Scientist: The target is the ribosome maturation factor RimM from Campylobacterales: MNSEFLEVAVVGKTVGLKGQLKLNNKSDFINQFKKGAVFYDKNSNEFEVESFDKAKLLIKFTGYNDIDSAKILTNKILYTTKADTIKNCKLKKDEFFYFDIIGCKIVENNQILGIVEDIEEFPMNHMLLIKTSDELTQKNMPKNFYIPYNDRYIISVDIKNKTIFSKDSIDILENS

The starting design is a 64-residue minibinder: NEEIEKLLKRAKLLAAAFKQMVKDLEEKVIKNDDEEVKKEFEYYLYYYLMMEIKAEKLEKKIKQ

Co-folded model of the target and the binder:
């Protein structure tokens, strides 16, 4: 299998008599566990979701209709693919990689603050390294500063026009 | 050592960005008892402190 597999859940114990199982979600996208979605084990065997009770974290797979058949799935690690994740989950801001974001202008309050020079990855966030605009550096502002890539500072990203609209990031620049 | 000075500048710039996140989240932690906000605050505080320590170590190397 040439596709990248992503671990999304571990199947728990059976619940009830009709093939439901506890689901231990490991993903950021619990809504992907919906009727018709297909997941894989480490051997690329397919498992199709028949139903998912998000409130109780109970999942049922098509074809596993009683306790005996369902119990063989207990402790199974479920995977999805990158392609299925994109199709079935809301795209994260980080789906734009370096070459999509590097070179974008940072526009805040109708002022160009600079251009994205690089992206630095940390365990749970990304930081945009900005080359400060000449206009601002001429006013003795730092030549570079970082903007955390999150909803606190990023309003929207327009890849077509190579523009990122930001808010409040001038405060970081002024204290850099 | 131009490389050391570049790393020091990077550490200081990152610290400034992490510090802003810490300030914003501190206000949220005080206003509500949300475990997810608390975890996010601790994450940014950890990295802010890491960048401050890294900058301090690099400053000592420049002075040697």

Where does it sit?

Colleague: Its first helix lies across the target's strand residues F122, M127, Y146 and P148, reaching I172 on a helix. Its second meets target residues F122 through N125. All structures and binding effects here are predictions from computer models, not measurements. Each variant is compared with the template, the best design so far.

Scientist: Binder K6, on the first helix, has no steady target contact. Should I expect K6->E to boost binding?

Colleague: No, expect essentially no change. E6 makes no contact either. Binder K9 gains a hydrogen bond to target N144, and R10 a salt bridge to target D118, without evident benefit. The template stays.

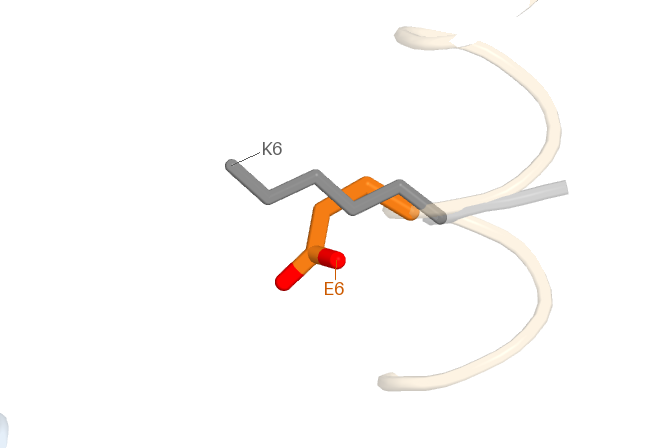
K6->E, with no target residue close enough to draw; close-ups show old side chains gray, new ones orange and target residues blue. In every panel, a dashed line is a polar contact in that particular model; the text goes by what most predictions agree on, which may be fewer bonds.

Scientist: Binder Q20 rests against target I172. Evaluate Q20->A: better, worse or equivalent?

Colleague: A better binder, by prediction, and the new template. Alanine still touches I172. A methyl group probably suits that hydrophobic neighbor better than a long, polar side chain.

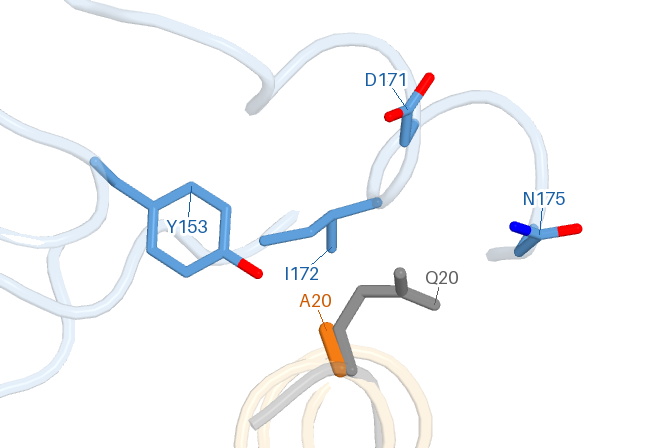
Q20->A beside target Y153, D171, I172 and N175.

Scientist: Binder L13 contacts target N144, Y146 and S176, and L14 contacts F122, M127 and Y146. M51, on the second helix, grazes target F122. Does L13->F + L14->Y + M51->Y raise, lower or preserve binding?

Colleague: It lowers predicted binding sharply, leaving no reliable pose. Three aromatic rings may crowd the interface, but no single substitution can be blamed.

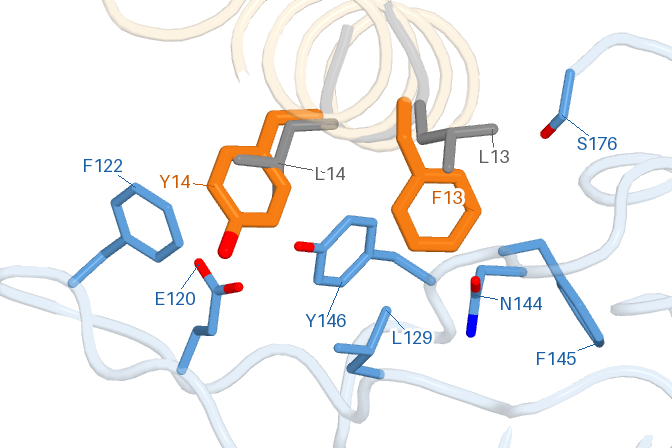
L13->F + L14->Y overlaid on the template's pose, near target E120, F122, Y146 and S176.

Scientist: Binder R10 forms a salt bridge with target E120, L14 lies against F122, M127 and Y146, and M21 against P148 and Y153. How does binding shift, if at all, with R10->F + L14->M + M21->V?

Colleague: It shifts far downward in the prediction, with no dependable placement. Losing the charge pair or shortening residue 21 could each matter, but their effects aren't separated.

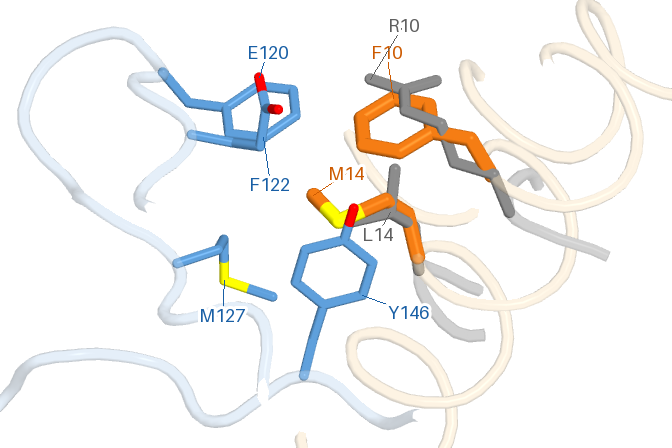
R10->F + L14->M near target E120, F122, M127 and Y146.

Scientist: Binder A16 touches target S176, while L8 and L49 have no steady contact. Is L8->F + A16->V + L49->Q affinity-enhancing, reducing or neutral?

Colleague: Enhancing, as modelled, so all three enter the template. V16 reaches target N175 as well as S176; F8 and Q49 make no steady contact. Valine's extra packing is a plausible cause, though the other two could contribute.

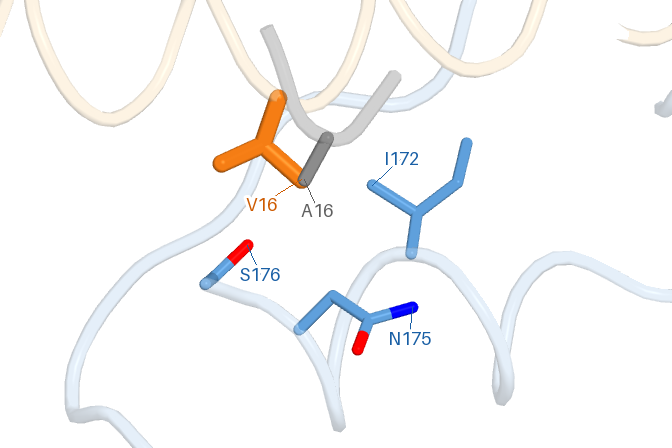
A16->V beside target I172, N175 and S176.

Scientist: Binder R10 pairs with target E120, A17 nestles against M127, Y146 and P148, and Y44 touches N125. Should I expect R10->N + A17->I + Y44->F to boost binding?

Colleague: No, expect a steep decline, with no trustworthy pose. Isoleucine may not fit alanine's space, though the removal of arginine's charge and tyrosine's hydroxyl clouds the explanation.

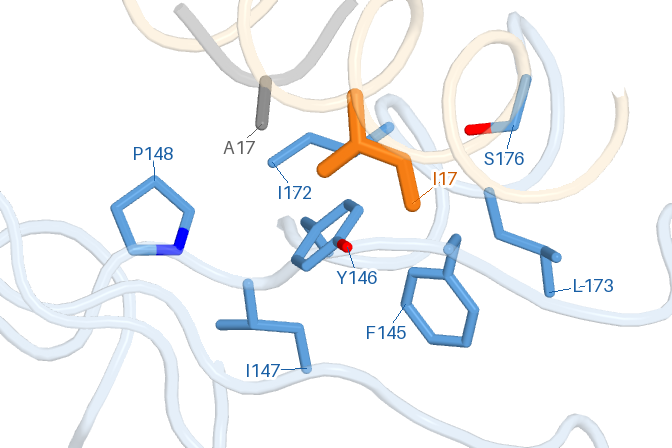
A17->I overlaid on the template's pose, near target Y146, P148, I172 and S176.

Scientist: Binder F18 sits against target F122 and M127. Is F18->Y better, worse or equivalent?

Colleague: Equivalent in the model, so F18 stays. Tyrosine keeps both contacts and adds a hydrogen bond to target N125. The ring probably does the work, while the new bond may merely replace one with water.

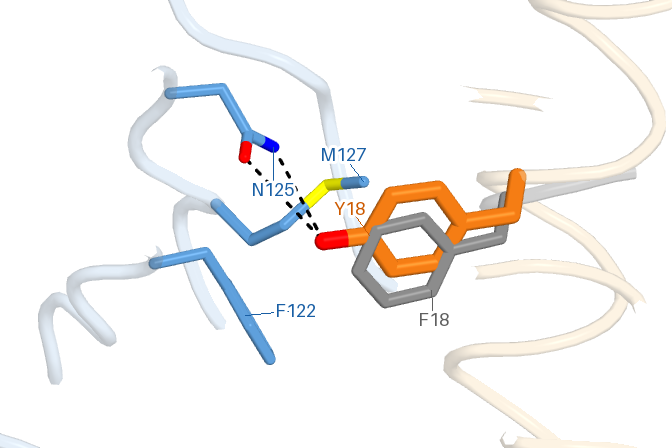
F18->Y beside target F122, N125 and M127.

Scientist: Binder E27, on the first helix, has no lasting target contact. Does E27->S raise, lower or preserve binding?

Colleague: It preserves predicted binding. Serine doesn't engage the target either, and the template is unchanged.

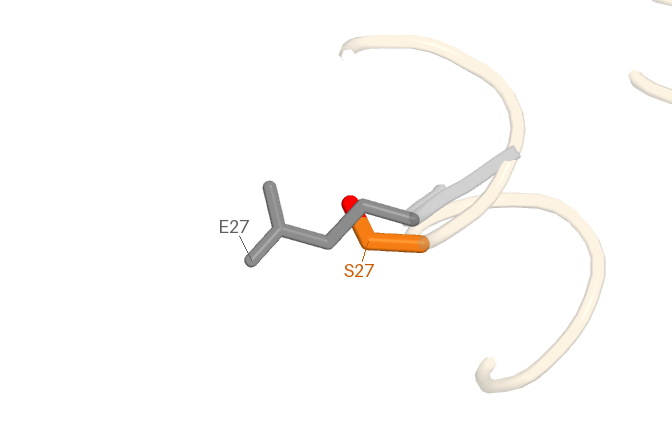
E27->S, with no target residue close enough to draw.

Scientist: Back to binder F18, against target F122 and M127. How does binding shift with F18->D?

Colleague: Steeply downward, the model says, and no convincing pose emerges. Aspartate removes the ring and would put a charge against hydrophobic side chains, which is probably costly.

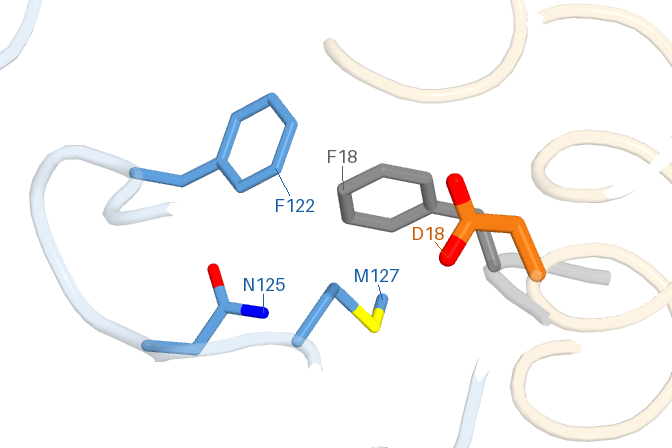
F18->D overlaid on the template's pose, near target F122, N125 and M127.

Scientist: Binder A17 contacts target M127, Y146 and P148. How would you categorise A17->E?

Colleague: Strongly affinity-reducing, by prediction, with no reliable pose. This lone substitution suggests the spot cannot take a longer, charged side chain.

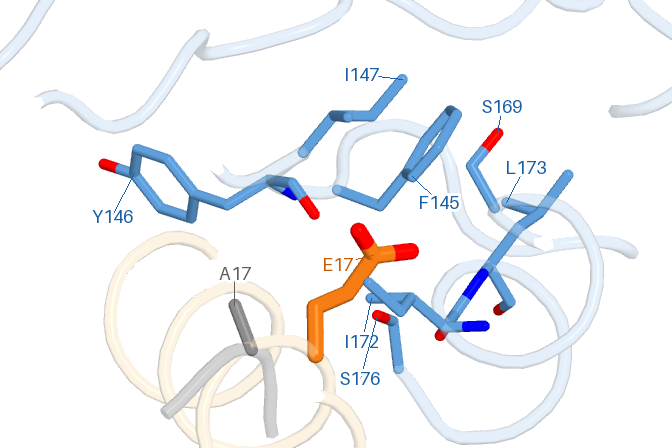
A17->E overlaid on the template's pose, near target F145, Y146, I147 and I172.

Scientist: Besides A17 in that spot, binder D24 forms a salt bridge with target R152, and Y43 hydrogen-bonds to target N125 and the M124 backbone. Should I expect A17->D + D24->V + Y43->F to boost binding?

Colleague: No, expect a large decline, and the pose shifts. D17 now touches target F145, Y146 and I172, hydrogen-bonding to S176 and the Y146 backbone. V24 only brushes target D171 and N175, while F43 meets F122 and M124 without hydrogen bonds. Binder L14 also loses target M127. Aspartate may displace the helix, but the lost polar contacts could matter too.

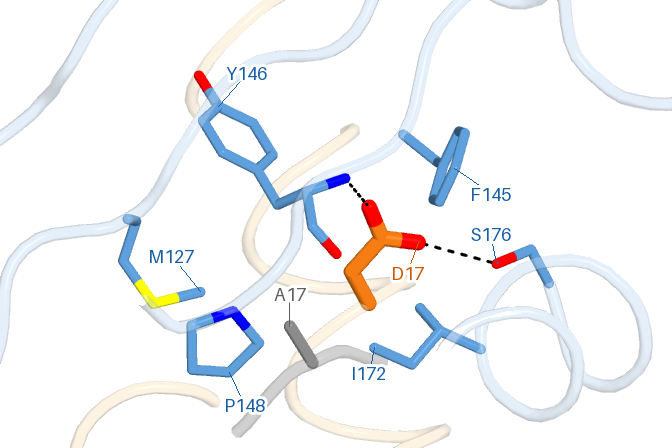
A17->D among target M127, F145, Y146, P148, I172 and S176.

Scientist: Binder K19, on the first helix, makes no steady contact. Is K19->R better, worse or equivalent?

Colleague: Predicted to be equivalent. Arginine keeps the charge and likewise finds no target partner, so K19 stays.

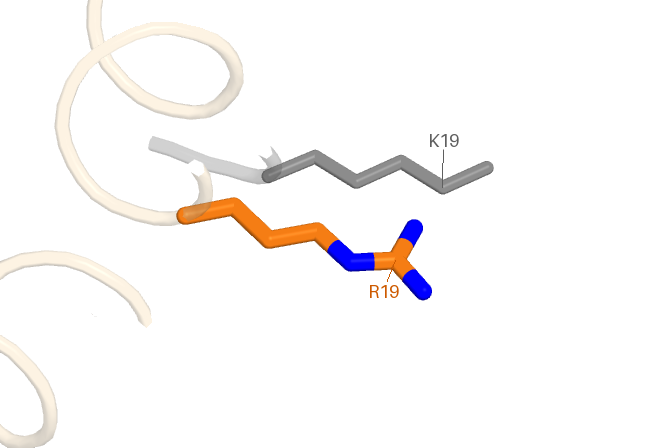
K19->R, with no target residue close enough to draw.

Scientist: Binder L14 lies against target F122, M127 and Y146. Does L14->V raise, lower or preserve binding?

Colleague: It preserves computed binding, and L14 stays. Valine keeps all three contacts, so a smaller aliphatic group apparently suffices. Binder M51 now packs against target F122, and R10 swaps its salt bridge from target E120 to D118.

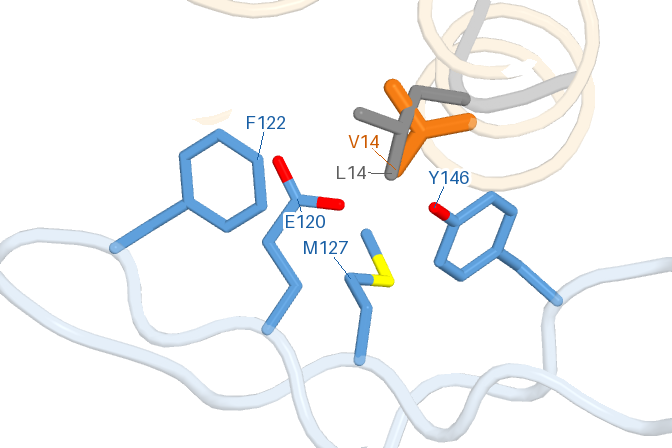
L14->V beside target E120, F122, M127 and Y146.

Scientist: Binder D24 pairs with target R152, whereas E3 and L25 have no steady contact. How does binding shift with E3->M + D24->Y + L25->Y?

Colleague: It doesn't shift appreciably in the prediction, so none is kept. M3 and Y25 form no steady contacts. Y24 loses the salt bridge but still lies against R152, and that packing may compensate.

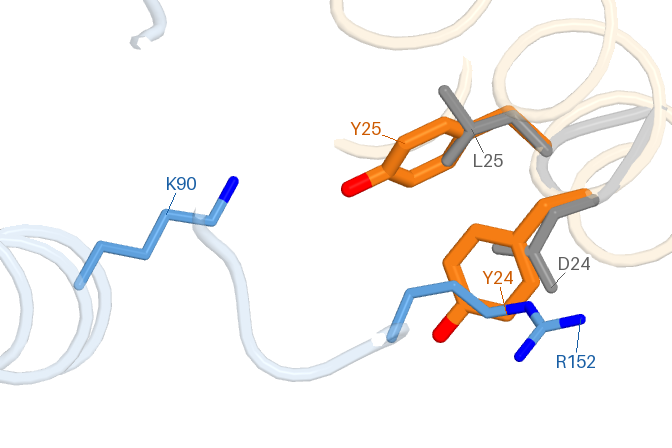
D24->Y + L25->Y near target K90 and R152, with the template overlaid on the variant's pose.

Scientist: Binder E3, near the N-terminus, has no stable contact. How would you categorise E3->G?

Colleague: Affinity-neutral, as modelled, and not carried forward. Glycine gains no contact, and its flexibility probably costs little so near the helix's end.

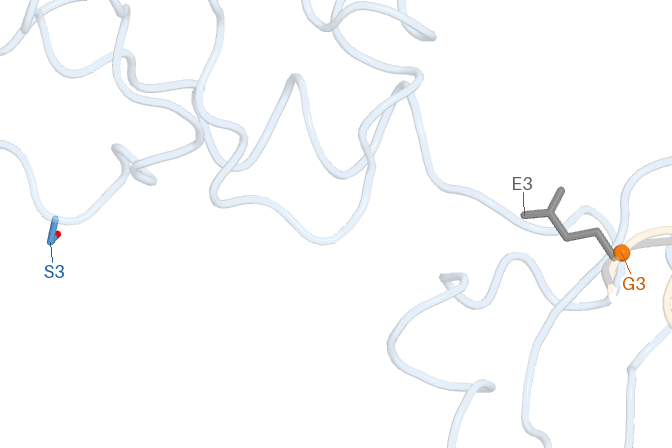
E3->G near target S3.

Scientist: Binder F18 contacts target F122 and M127. Should I expect F18->S to boost binding?

Colleague: No, expect a large drop. Serine loses F122 and only grazes M127. Nearby, binder Y43 loses its hydrogen bond to the target's M124 backbone and Y47 loses P123, although Y43 gains P123 and Y44 bonds to N125. Since tyrosine is tolerated while serine and aspartate aren't, a large ring seems important here.

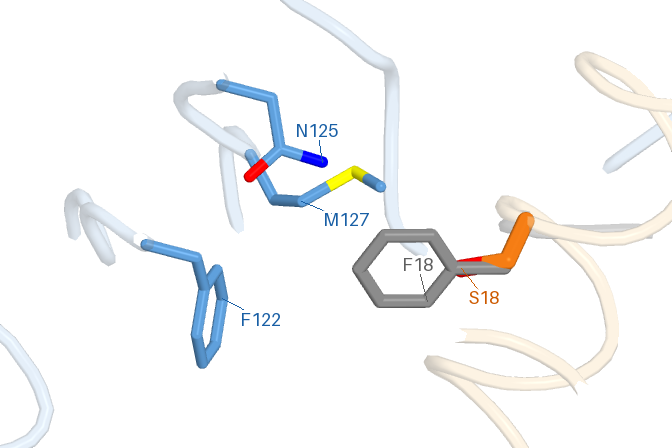
F18->S beside target F122, N125 and M127.

Scientist: Binder D24 pairs with target R152; E3 and the second helix's K57 make no steady contact. Is E3->M + D24->Y + K57->E better, worse or equivalent?

Colleague: Equivalent, by prediction. Y24 again rests against R152, while M3 and E57 stay unengaged. That suggests once more that the salt bridge is replaceable.

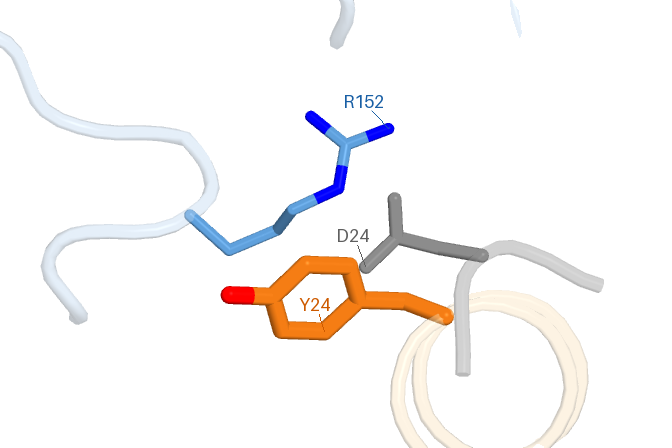
D24->Y beside target R152.

Scientist: Which design comes out best?

Colleague: The template carrying L8->F + A16->V + Q20->A + L49->Q, predicted to bind better than the start, with a confidently modelled interface: NEEIEKLFKRAKLLAVAFKAMVKDLEEKVIKNDDEEVKKEFEYYLYYYQMMEIKAEKLEKKIKQ

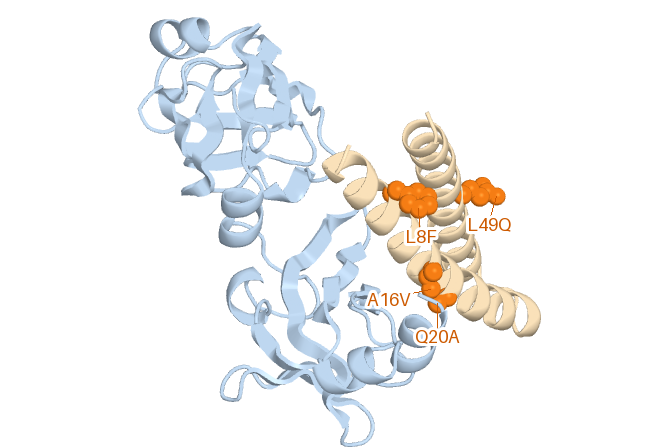
The final complex, target pale blue and binder pale orange, with side chains that differ from the start as orange spheres.

Scientist: So what does this target want from a binder?

Colleague: The predictions favor a close hydrophobic fit along the first helix. That means an aromatic ring at binder 18 against target F122 and M127, leucine or valine at 14, and alanine at 17 against M127, Y146 and P148. They prefer alanine to glutamine at 20, beside target I172. Valine at 16 may help, though it is only seen alongside other substitutions.

Binder L13 and M21 extend the packing, R10 pairs with a target carboxylate, and Y43, Y44 and Y47 cover target F122 through N125. None is varied alone, so keeping them is the cautious choice. Binder 24, against target R152, appears to accept aspartate or tyrosine, and substitutions at 3, 6, 19 and 27 make little predicted difference.

Above all, the predictions argue against small polar or acidic residues at 18, and against acidic, and probably bulky, ones at 17.